Student: What is the target, and where does the binder sit?

Tutor: It is an Asp23/Gls24 family envelope stress response protein from Microbacterium sp. Our nanobody meets a patch of strands and loops beside its helices. Every structure and binding effect we discuss is computed, not measured.

Student: The target sequence is: MSDLEPLARRVDDALRAVDGVVDVYAARPLAARVLRTTLDADAPLSAVTENTDGLTVEVSIGVTDASPSVDTARRAAIAVGEALGGTPASLTVRVSRVVRDAGAVGAGGVA

The starting nanobody is: QVQLQESGGGLVQAGGSLRLSCAASGNIDSTYIMGWYRQAPGKEREFVAAISGRGRTYYADSVKGRFTISRDNAKNTVYLQMNSLKPEDTAVYYCASIHGDYWGQGTQVTVSS

The two are predicted to dock like this:
Amino acid sequence: MSDLEPLARRVDDALRAVDGVVDVYAARPLAARVLRTTLDADAPLSAVTENTDGLTVEVSIGVTDASPSVDTARRAAIAVGEALGGTPASLTVRVSRVVRDAGAVGAGGVA
Amino acid sequence: QVQLQESGGGLVQAGGSLRLSCAASGNIDSTYIMGWYRQAPGKEREFVAAISGRGRTYYADSVKGRFTISRDNAKNTVYLQMNSLKPEDTAVYYCASIHGDYWGQGTQVTVSS
Repeated sequence: MSDLEPLARRVDDALRAVDGVVDVYAARPLAARVLRTTLDADAPLSAVTENTDGLTVEVSIGVTDASPSVDTARRAAIAVGEALGGTPASLTVRVSRVVRDAGAVGAGGVA
Repeated sequence: QVQLQESGGGLVQAGGSLRLSCAASGNIDSTYIMGWYRQAPGKEREFVAAISGRGRTYYADSVKGRFTISRDNAKNTVYLQMNSLKPEDTAVYYCASIHGDYWGQGTQVTVSS
């Protein structure tokens, strides 16, 4: 079987670099994710699998409300495609959390 | 360490065929997805074809039906058979391993009209 964990880690890293993405979550069922996380701290959160229909990628992200979530998800999808080297894949991007952008309020708390 | 060496490029008339080879040296994992990419002058590098460790093949729409990727794991080599070549296929072709971000030096393919 192909070992796709290095590719899934590339996907995780690419997602973390997307403007507006604040976190990456496990894309797979909790039981499988917990086992992997417990045994390997480097286990990927995104899922990259190869099945009879081809390459499939599933990601779950948290985004800020500083931009429309659809725009951030689109940027995330582009970043995933680049991490796959342009290899055709079925991609599901789930926005699992939207957080208020607490961003720097001007003046740094002065009065 | 993985080193990739492309060969088989050249000049060919439109409608012709070429076969590119990518020999891998070092400890390349046979489960890695291997791919071919191309870059024409003034353009960004684009995906052409990939083959997984299971032997499943993937193609850009622009080359489907004309190009065939294959691998011979015993020889640690990936091939790209290019048929029905068109002038727009003119580019430097690169072999790459997606997993380890390894790239070859490229081989020139020129298709004359």

How do they meet?

Tutor: We number sequentially along each chain, without an antibody scheme. In the binder's CDR2 loop, Ser52 and Tyr58 hydrogen-bond to target Glu50, and Arg56 rests against it. Tyr58 also lies across target Gly54, Leu55, Thr87 and Pro88. Framework residues Tyr37 and Phe47 cover the target's Gly85 to Pro88 loop. The best design so far is always our template.

Student: Would the I28T, Y32S, H99A mutant be a stronger or weaker candidate?

Tutor: Stronger, by prediction, so it becomes the template. Binder His99 only grazes target Asp3, Leu7 and Arg10, whereas Ala99 settles against Pro6 and Leu7. A methyl group may suit that nonpolar surface, though no swap is isolated. Binder Ser32 brushes target Asp3, and position 28 makes no lasting contact either way.

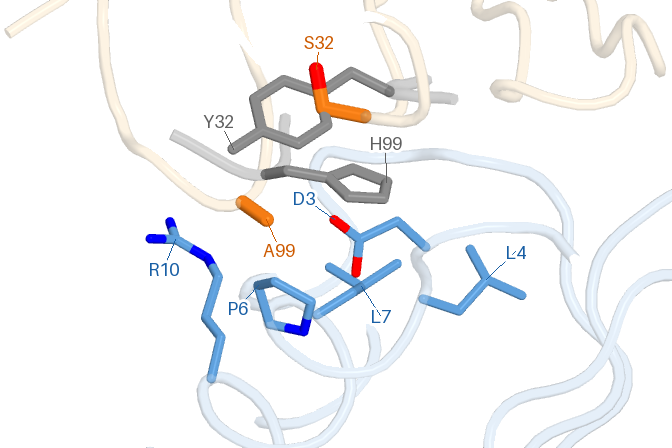
H99A and Y32S near target Asp3, Pro6 and Leu7, with old side chains gray, new ones orange and target residues blue. Dashes in these pictures mark polar contacts in a single prediction; the description keeps to bonds found in a majority of the models.

Student: Do Y58S, Y59N and A99I reduce the binder's hold?

Tutor: Yes, the predicted hold falls sharply, with no reliable placement on the target. Serine lacks the ring that binder Tyr58 spreads over target Gly54, Leu55, Thr87 and Pro88. That is a plausible cause, but the bulkier binder Ile99 or the change at peripheral Tyr59 could contribute.

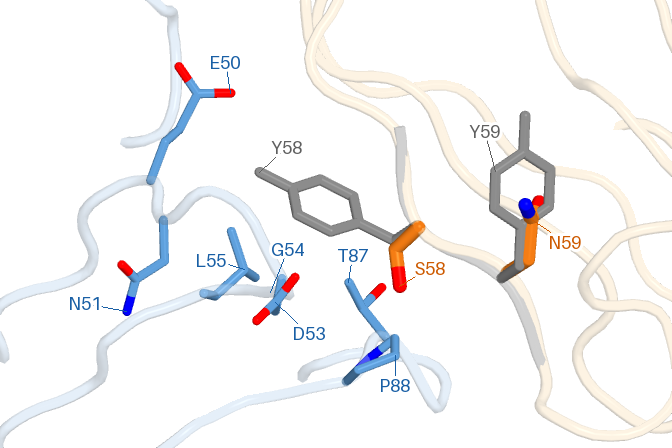
Y58S and Y59N overlaid on the template's pose, near target Glu50, Leu55 and Pro88.

Student: Is the T31Q, Y58H, Y59M mutant predicted to bind less well than the template?

Tutor: Yes, far weaker binding is predicted, and no convincing complex forms. Binder Thr31 and Tyr59 only skim the target, so suspicion falls on losing Tyr58. Histidine's ring is smaller and more polar.

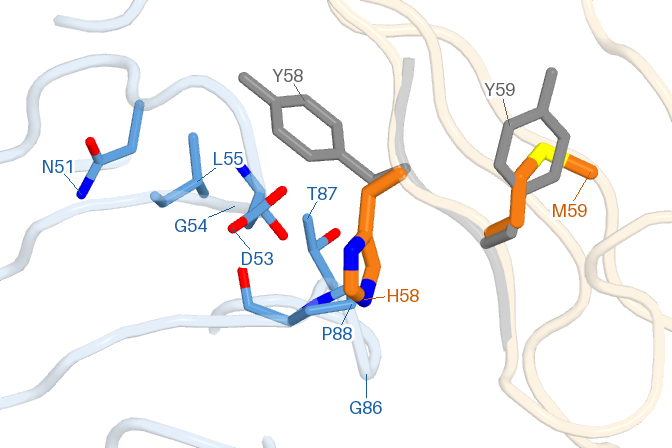
Y58H and Y59M overlaid on the template's pose, near target Leu55, Thr87 and Pro88.

Student: Does I98T help or hurt?

Tutor: It hurts predicted binding badly, leaving the binder's position uncertain. Binder Ile98 makes only glancing contact with target Leu7, Leu84 and their neighbors, which hardly explains so large a loss. Threonine may be too short here.

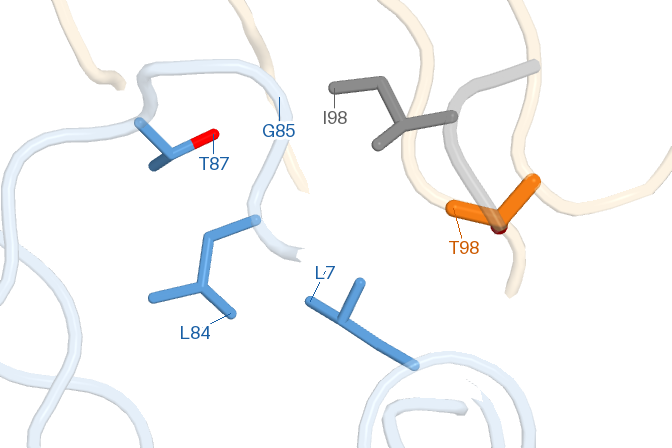
I98T overlaid on the template's pose, near target Leu7, Leu84 and Thr87.

Student: Do R54S, I98Q and D101Y make a better binder?

Tutor: No, a much worse one is predicted, without a dependable structure. In the template, binder Arg54 brushes target Glu50, and binder Asp101 brushes target Arg10. Removing both complementary charges may matter, but their effect cannot be separated from that of I98Q.

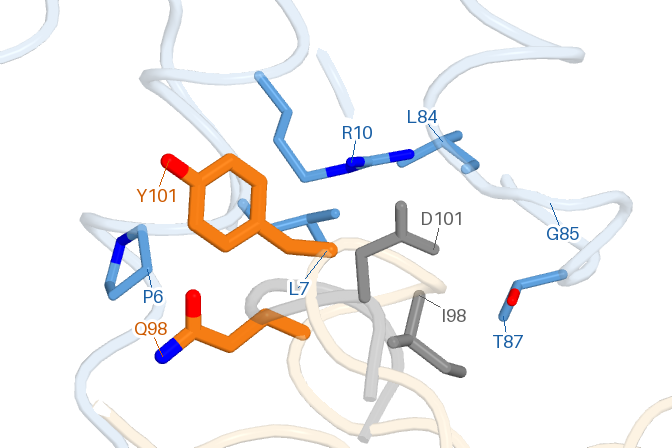
I98Q and D101Y near target Pro6, Leu7 and Arg10.

Student: With D29S, Y58R and I98T, is binding tightened or loosened?

Tutor: Greatly loosened in the prediction, with no settled arrangement. I98T is already damaging alone, so we learn little about trading binder Tyr58's ring for a flexible, charged arginine. Binder Asp29 has no consistent contact to lose.

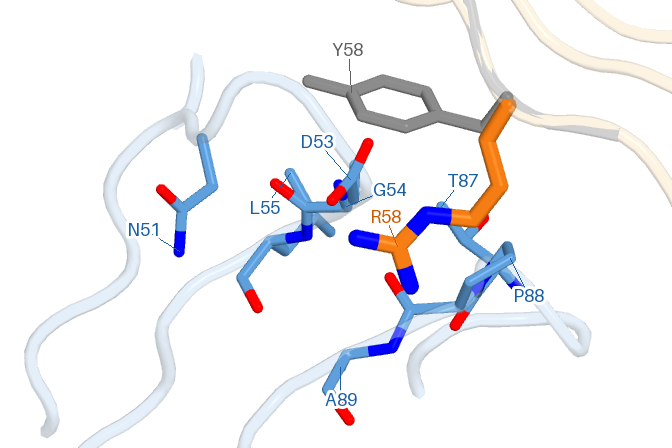
Y58R overlaid on the template's pose, near target Gly54, Leu55 and Pro88.

Student: Would S32N, S52T and R56S give a stronger or weaker candidate?

Tutor: Much weaker, as computed, and it cannot be placed reliably. In the template, binder Ser52 hydrogen-bonds to target Glu50, binder Arg56 lies against Glu50 and Asn51, and binder Ser32 grazes Asp3. Any of the three changes could be responsible.

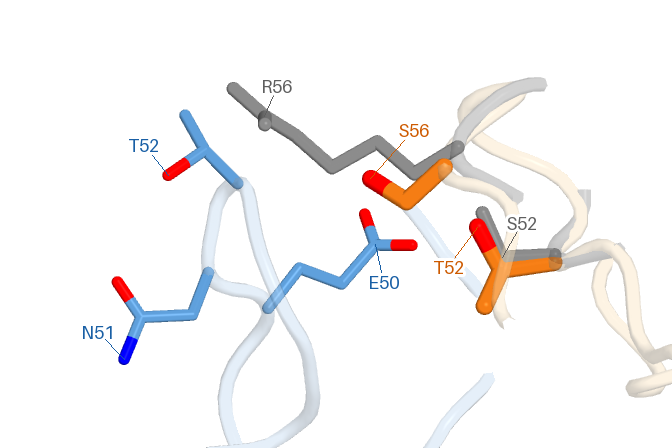
R56S and S52T overlaid on the template's pose, near target Glu50 and Asn51.

Student: Do I33Y, R54K and I98Q reduce the hold?

Tutor: No, the modelled hold becomes firmer, and this is the new template. Where binder Ile33 scarcely reaches the target, Tyr33 presses against Leu4 and Leu7 and hydrogen-bonds to Thr87. Its ring probably fills that hydrophobic space better, though the swaps share the credit. Binder Lys54 bonds through its backbone to target Asp3, and binder Gln98 meets Pro6. Binder Ala99 shifts from target Pro6 and Leu7 to Leu84 and Arg10, while binder Asp101 gains a salt bridge with Arg10.

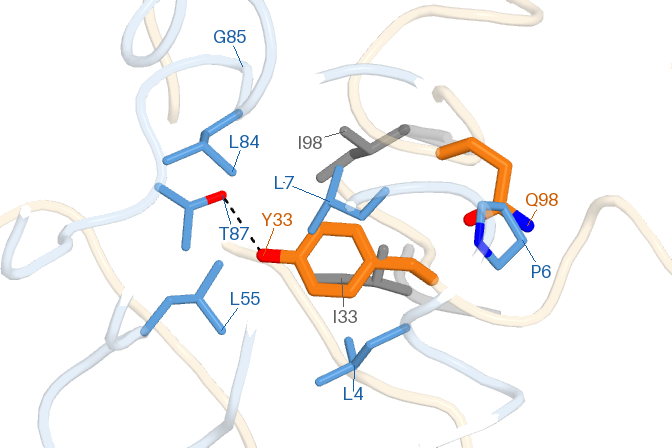
I98Q and I33Y near target Leu4, Pro6, Leu7 and Thr87.

Student: Would poorer binding be expected from Y33N, Y58K and G100A?

Tutor: Yes, far poorer binding is expected, with no trustworthy complex. The binder gives up both Tyr33 and Tyr58, and asparagine and lysine are probably poor covers for the target leucines beneath those rings. Adding a side chain at binder Gly100 may also cost something.

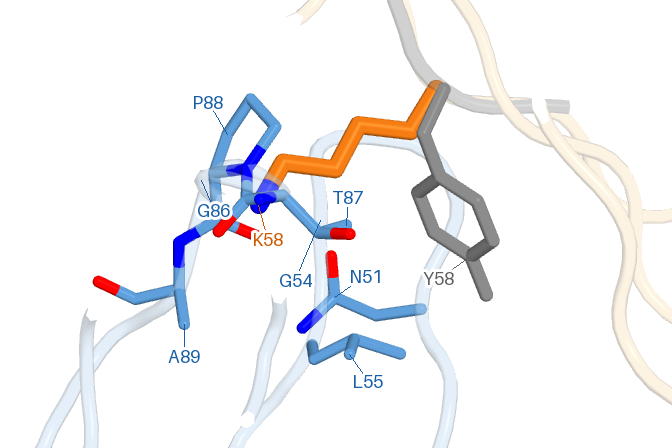
Y58K overlaid on the template's pose, near target Gly54, Leu55 and Thr87.

Student: Do G53L, Y58G and D101N help or hurt?

Tutor: They hurt severely in the prediction, and no clear binding mode emerges. The binder loses Tyr58's whole side chain and the charge pairing Asp101 with target Arg10. Binder Gly53, whose backbone bonds to target Asp3, also gains bulk, so the blame is uncertain.

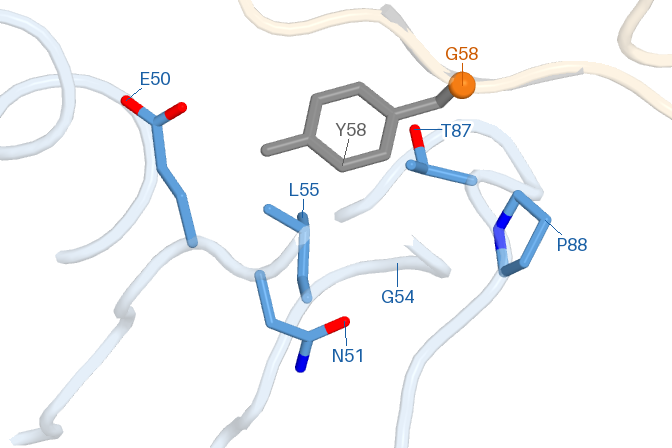
Y58G overlaid on the template's pose, near target Glu50, Leu55 and Thr87.

Student: Do S32G, Y33F and S52T make a better binder?

Tutor: No, it is predicted to be about the same, so the template stays. Binder Gly32 loses serine's hydrogen bond to the backbone of target Asp3. Binder Phe33 still covers target Leu4 and Leu7, touching Thr87 without bonding to it. Binder Thr52 keeps the bond to target Glu50 and adds packing. Gains and losses may cancel.

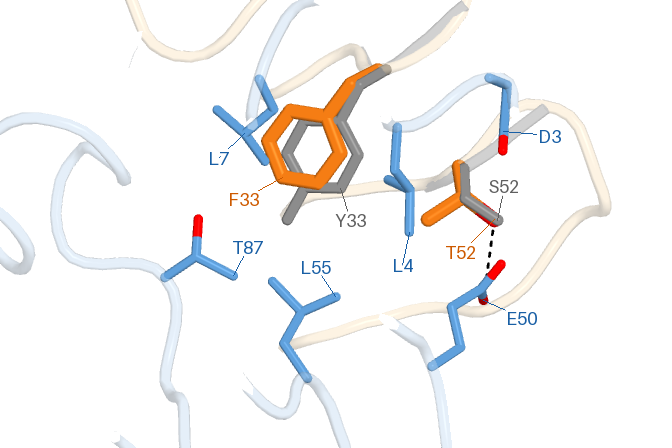
Y33F and S52T near target Leu4, Leu7, Glu50 and Thr87.

Student: With S52T, G53I and R56S, is binding tightened or loosened?

Tutor: Tightened, by the look of the prediction, and all three carry forward. Binder Arg56's salt bridge to target Glu50 goes, but binder Thr52 and Ser56 both hydrogen-bond to that glutamate and nestle against it. Short hydroxyl side chains can suit a carboxylate well. Binder Ile53 leans on target Asp3, although the backbone bonds from positions 53 and 54 disappear. Binder Tyr58 redirects its hydrogen bond from target Glu50 to the Asn51 backbone, and binder Tyr33 adds packing with Leu55 and Thr87. Since S52T and R56S fare badly alongside S32N on an earlier template, context seems to matter.

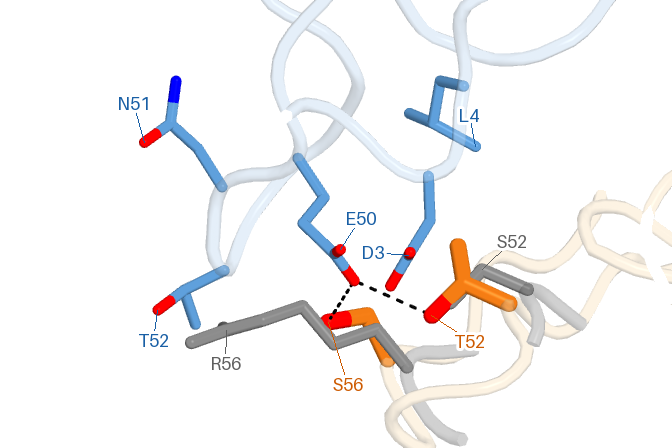
R56S and S52T near target Asp3, Glu50 and Asn51.

Student: Would the G100D mutant be a stronger or weaker candidate?

Tutor: Far weaker, by prediction, with no credible fit. Binder Gly100 just grazes target Arg10, so aspartate might look like a natural partner, and the contacts don't explain the loss. Perhaps the CDR3 loop needs glycine's flexibility or small size.

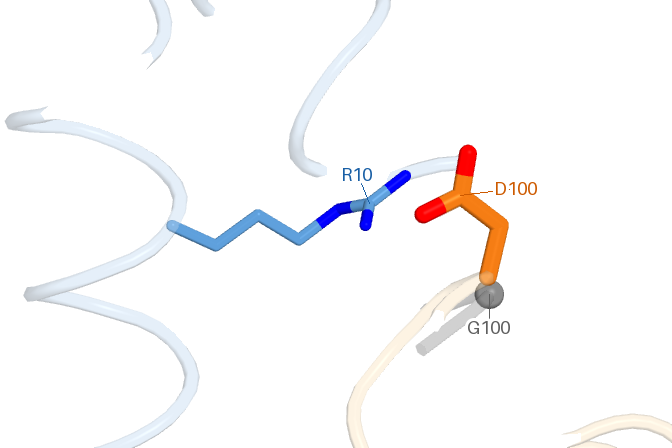
G100D overlaid on the template's pose, near target Arg10.

Student: Do S56L, A99L and G100H reduce the hold?

Tutor: Yes, the computed hold drops steeply, and the placement is unresolved. Leucine cannot replace binder Ser56's hydrogen bond to target Glu50. Enlarging binder Ala99 and Gly100 may also crowd target Leu84 and Arg10.

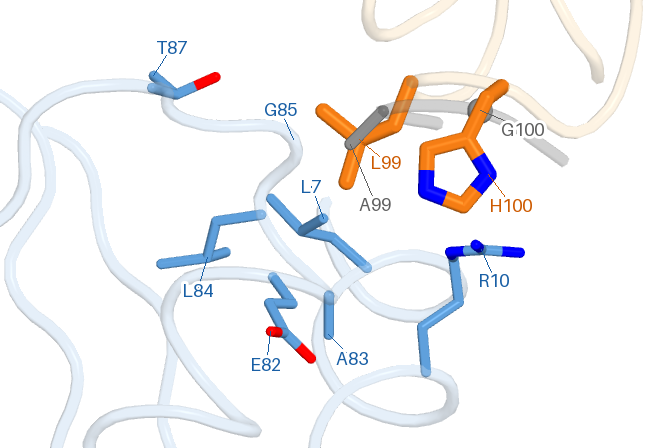
A99L and G100H near target Leu7, Arg10 and Leu84.

Student: Is the Y33F mutant predicted to bind less well than the template?

Tutor: No, better binding is predicted, and it becomes the template. Binder Phe33 retains the packing with target Leu4, Leu7, Leu55 and Thr87, losing just the hydrogen bond to Thr87. This lone swap suggests that the ring is what counts, and that burying a hydroxyl among leucines costs more than its bond repays.

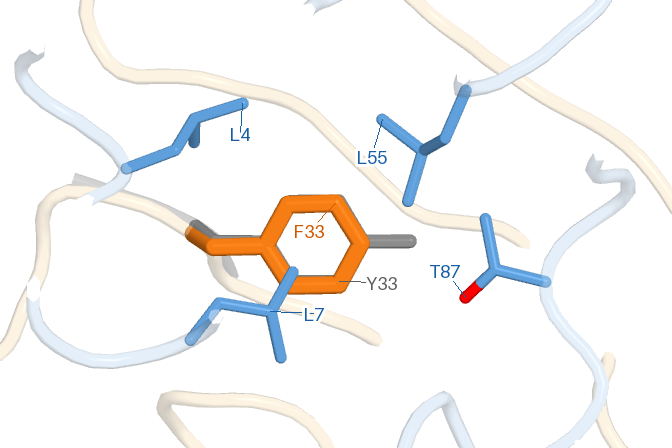
Y33F near target Leu4, Leu7, Leu55 and Thr87.

Student: Does Y58H help or hurt?

Tutor: It hurts predicted binding greatly. Binder His58 hydrogen-bonds to target Glu50 and still touches Gly54 and Thr87, but loses tyrosine's bond to Asn51 and its contacts with Asp53, Leu55 and Pro88. Binder Thr52 also lets go of target Glu50, and binder Phe33 of Leu55. Tyrosine's reach appears to support the neighboring contacts too.

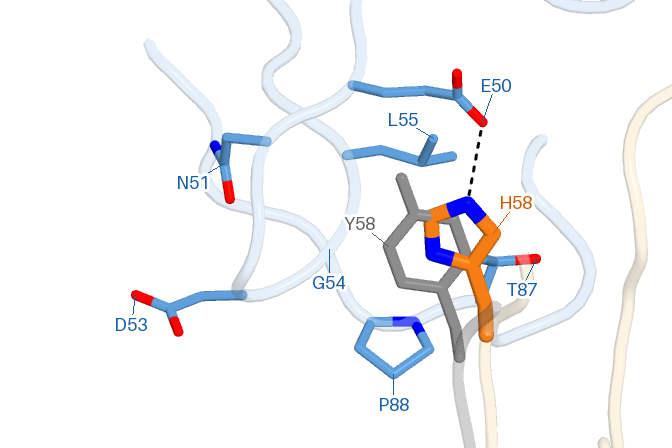
Y58H near target Glu50, Asn51, Leu55 and Pro88.

Student: Do S32Y, K54R and S56R make a better binder?

Tutor: No, a far worse one is predicted. Binder Arg54 and Arg56 form salt bridges with target Asp3 and Glu50 respectively, and binder Tyr32 reaches Met1. Yet binder Ser32's bond to Asp3 is gone, binder Thr52 leaves Glu50, and binder Phe33 leaves Leu55. The larger side chains may disturb a close fit that charge pairing cannot make up for.

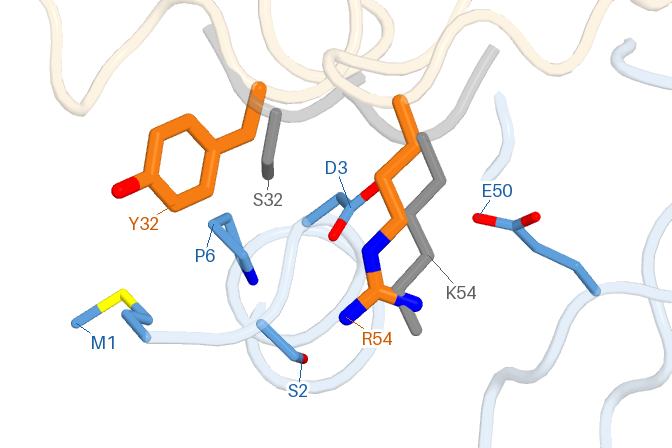
S32Y and K54R near target Met1, Asp3 and Glu50.

Student: Which design comes out best overall?

Tutor: The template carrying I28T, Y32S, I33F, S52T, G53I, R54K, R56S, I98Q and H99A. It is predicted to bind far better than the start, with a confidently modelled interface.

Its sequence is: QVQLQESGGGLVQAGGSLRLSCAASGNTDSTSFMGWYRQAPGKEREFVAAITIKGSTYYADSVKGRFTISRDNAKNTVYLQMNSLKPEDTAVYYCASQAGDYWGQGTQVTVSS

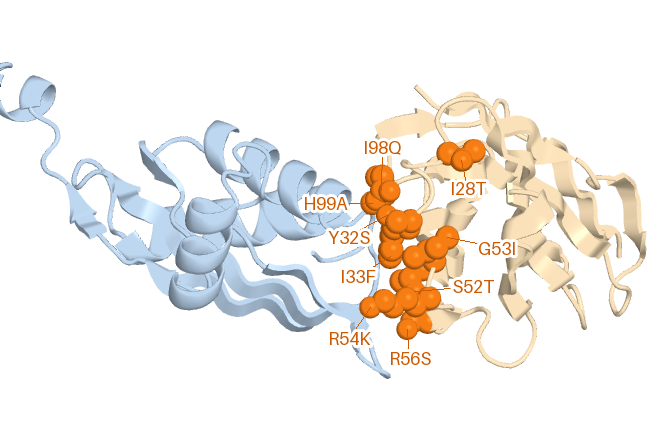
The whole final complex, with the target pale blue, the binder pale orange and side chains that differ from the start as orange spheres.

Student: So what does this target want from a binder?

Tutor: The predictions favor two aromatic anchors. Binder position 33 does best with phenylalanine against target Leu4, Leu7, Leu55 and Thr87. Binder position 58 wants tyrosine, spanning from target Asn51 to Pro88. Framework Tyr37 and Phe47 cover the adjoining target loop, though neither is varied.

Around the target's acids, the favored combination puts the binder's small hydroxyl residues Thr52 and Ser56 on Glu50, with Lys54 alongside, and its Ser32 and Ile53 on Asp3. In CDR3, it sets Gln98 against target Pro6 and a compact Ala99 against Leu84, keeps Gly100, and pairs an acidic Asp101 with target Arg10. Most of these preferences come from grouped swaps, so they are less certain individually.

The clearest things to avoid in the binder are histidine at 58, threonine at 98 and aspartate at 100, each predicted to be very damaging alone. Every mutant that replaces Tyr58 or Gly100 fares badly, and the predictions also disfavor enlarging positions 32, 54 and 56 together, even when that adds salt bridges.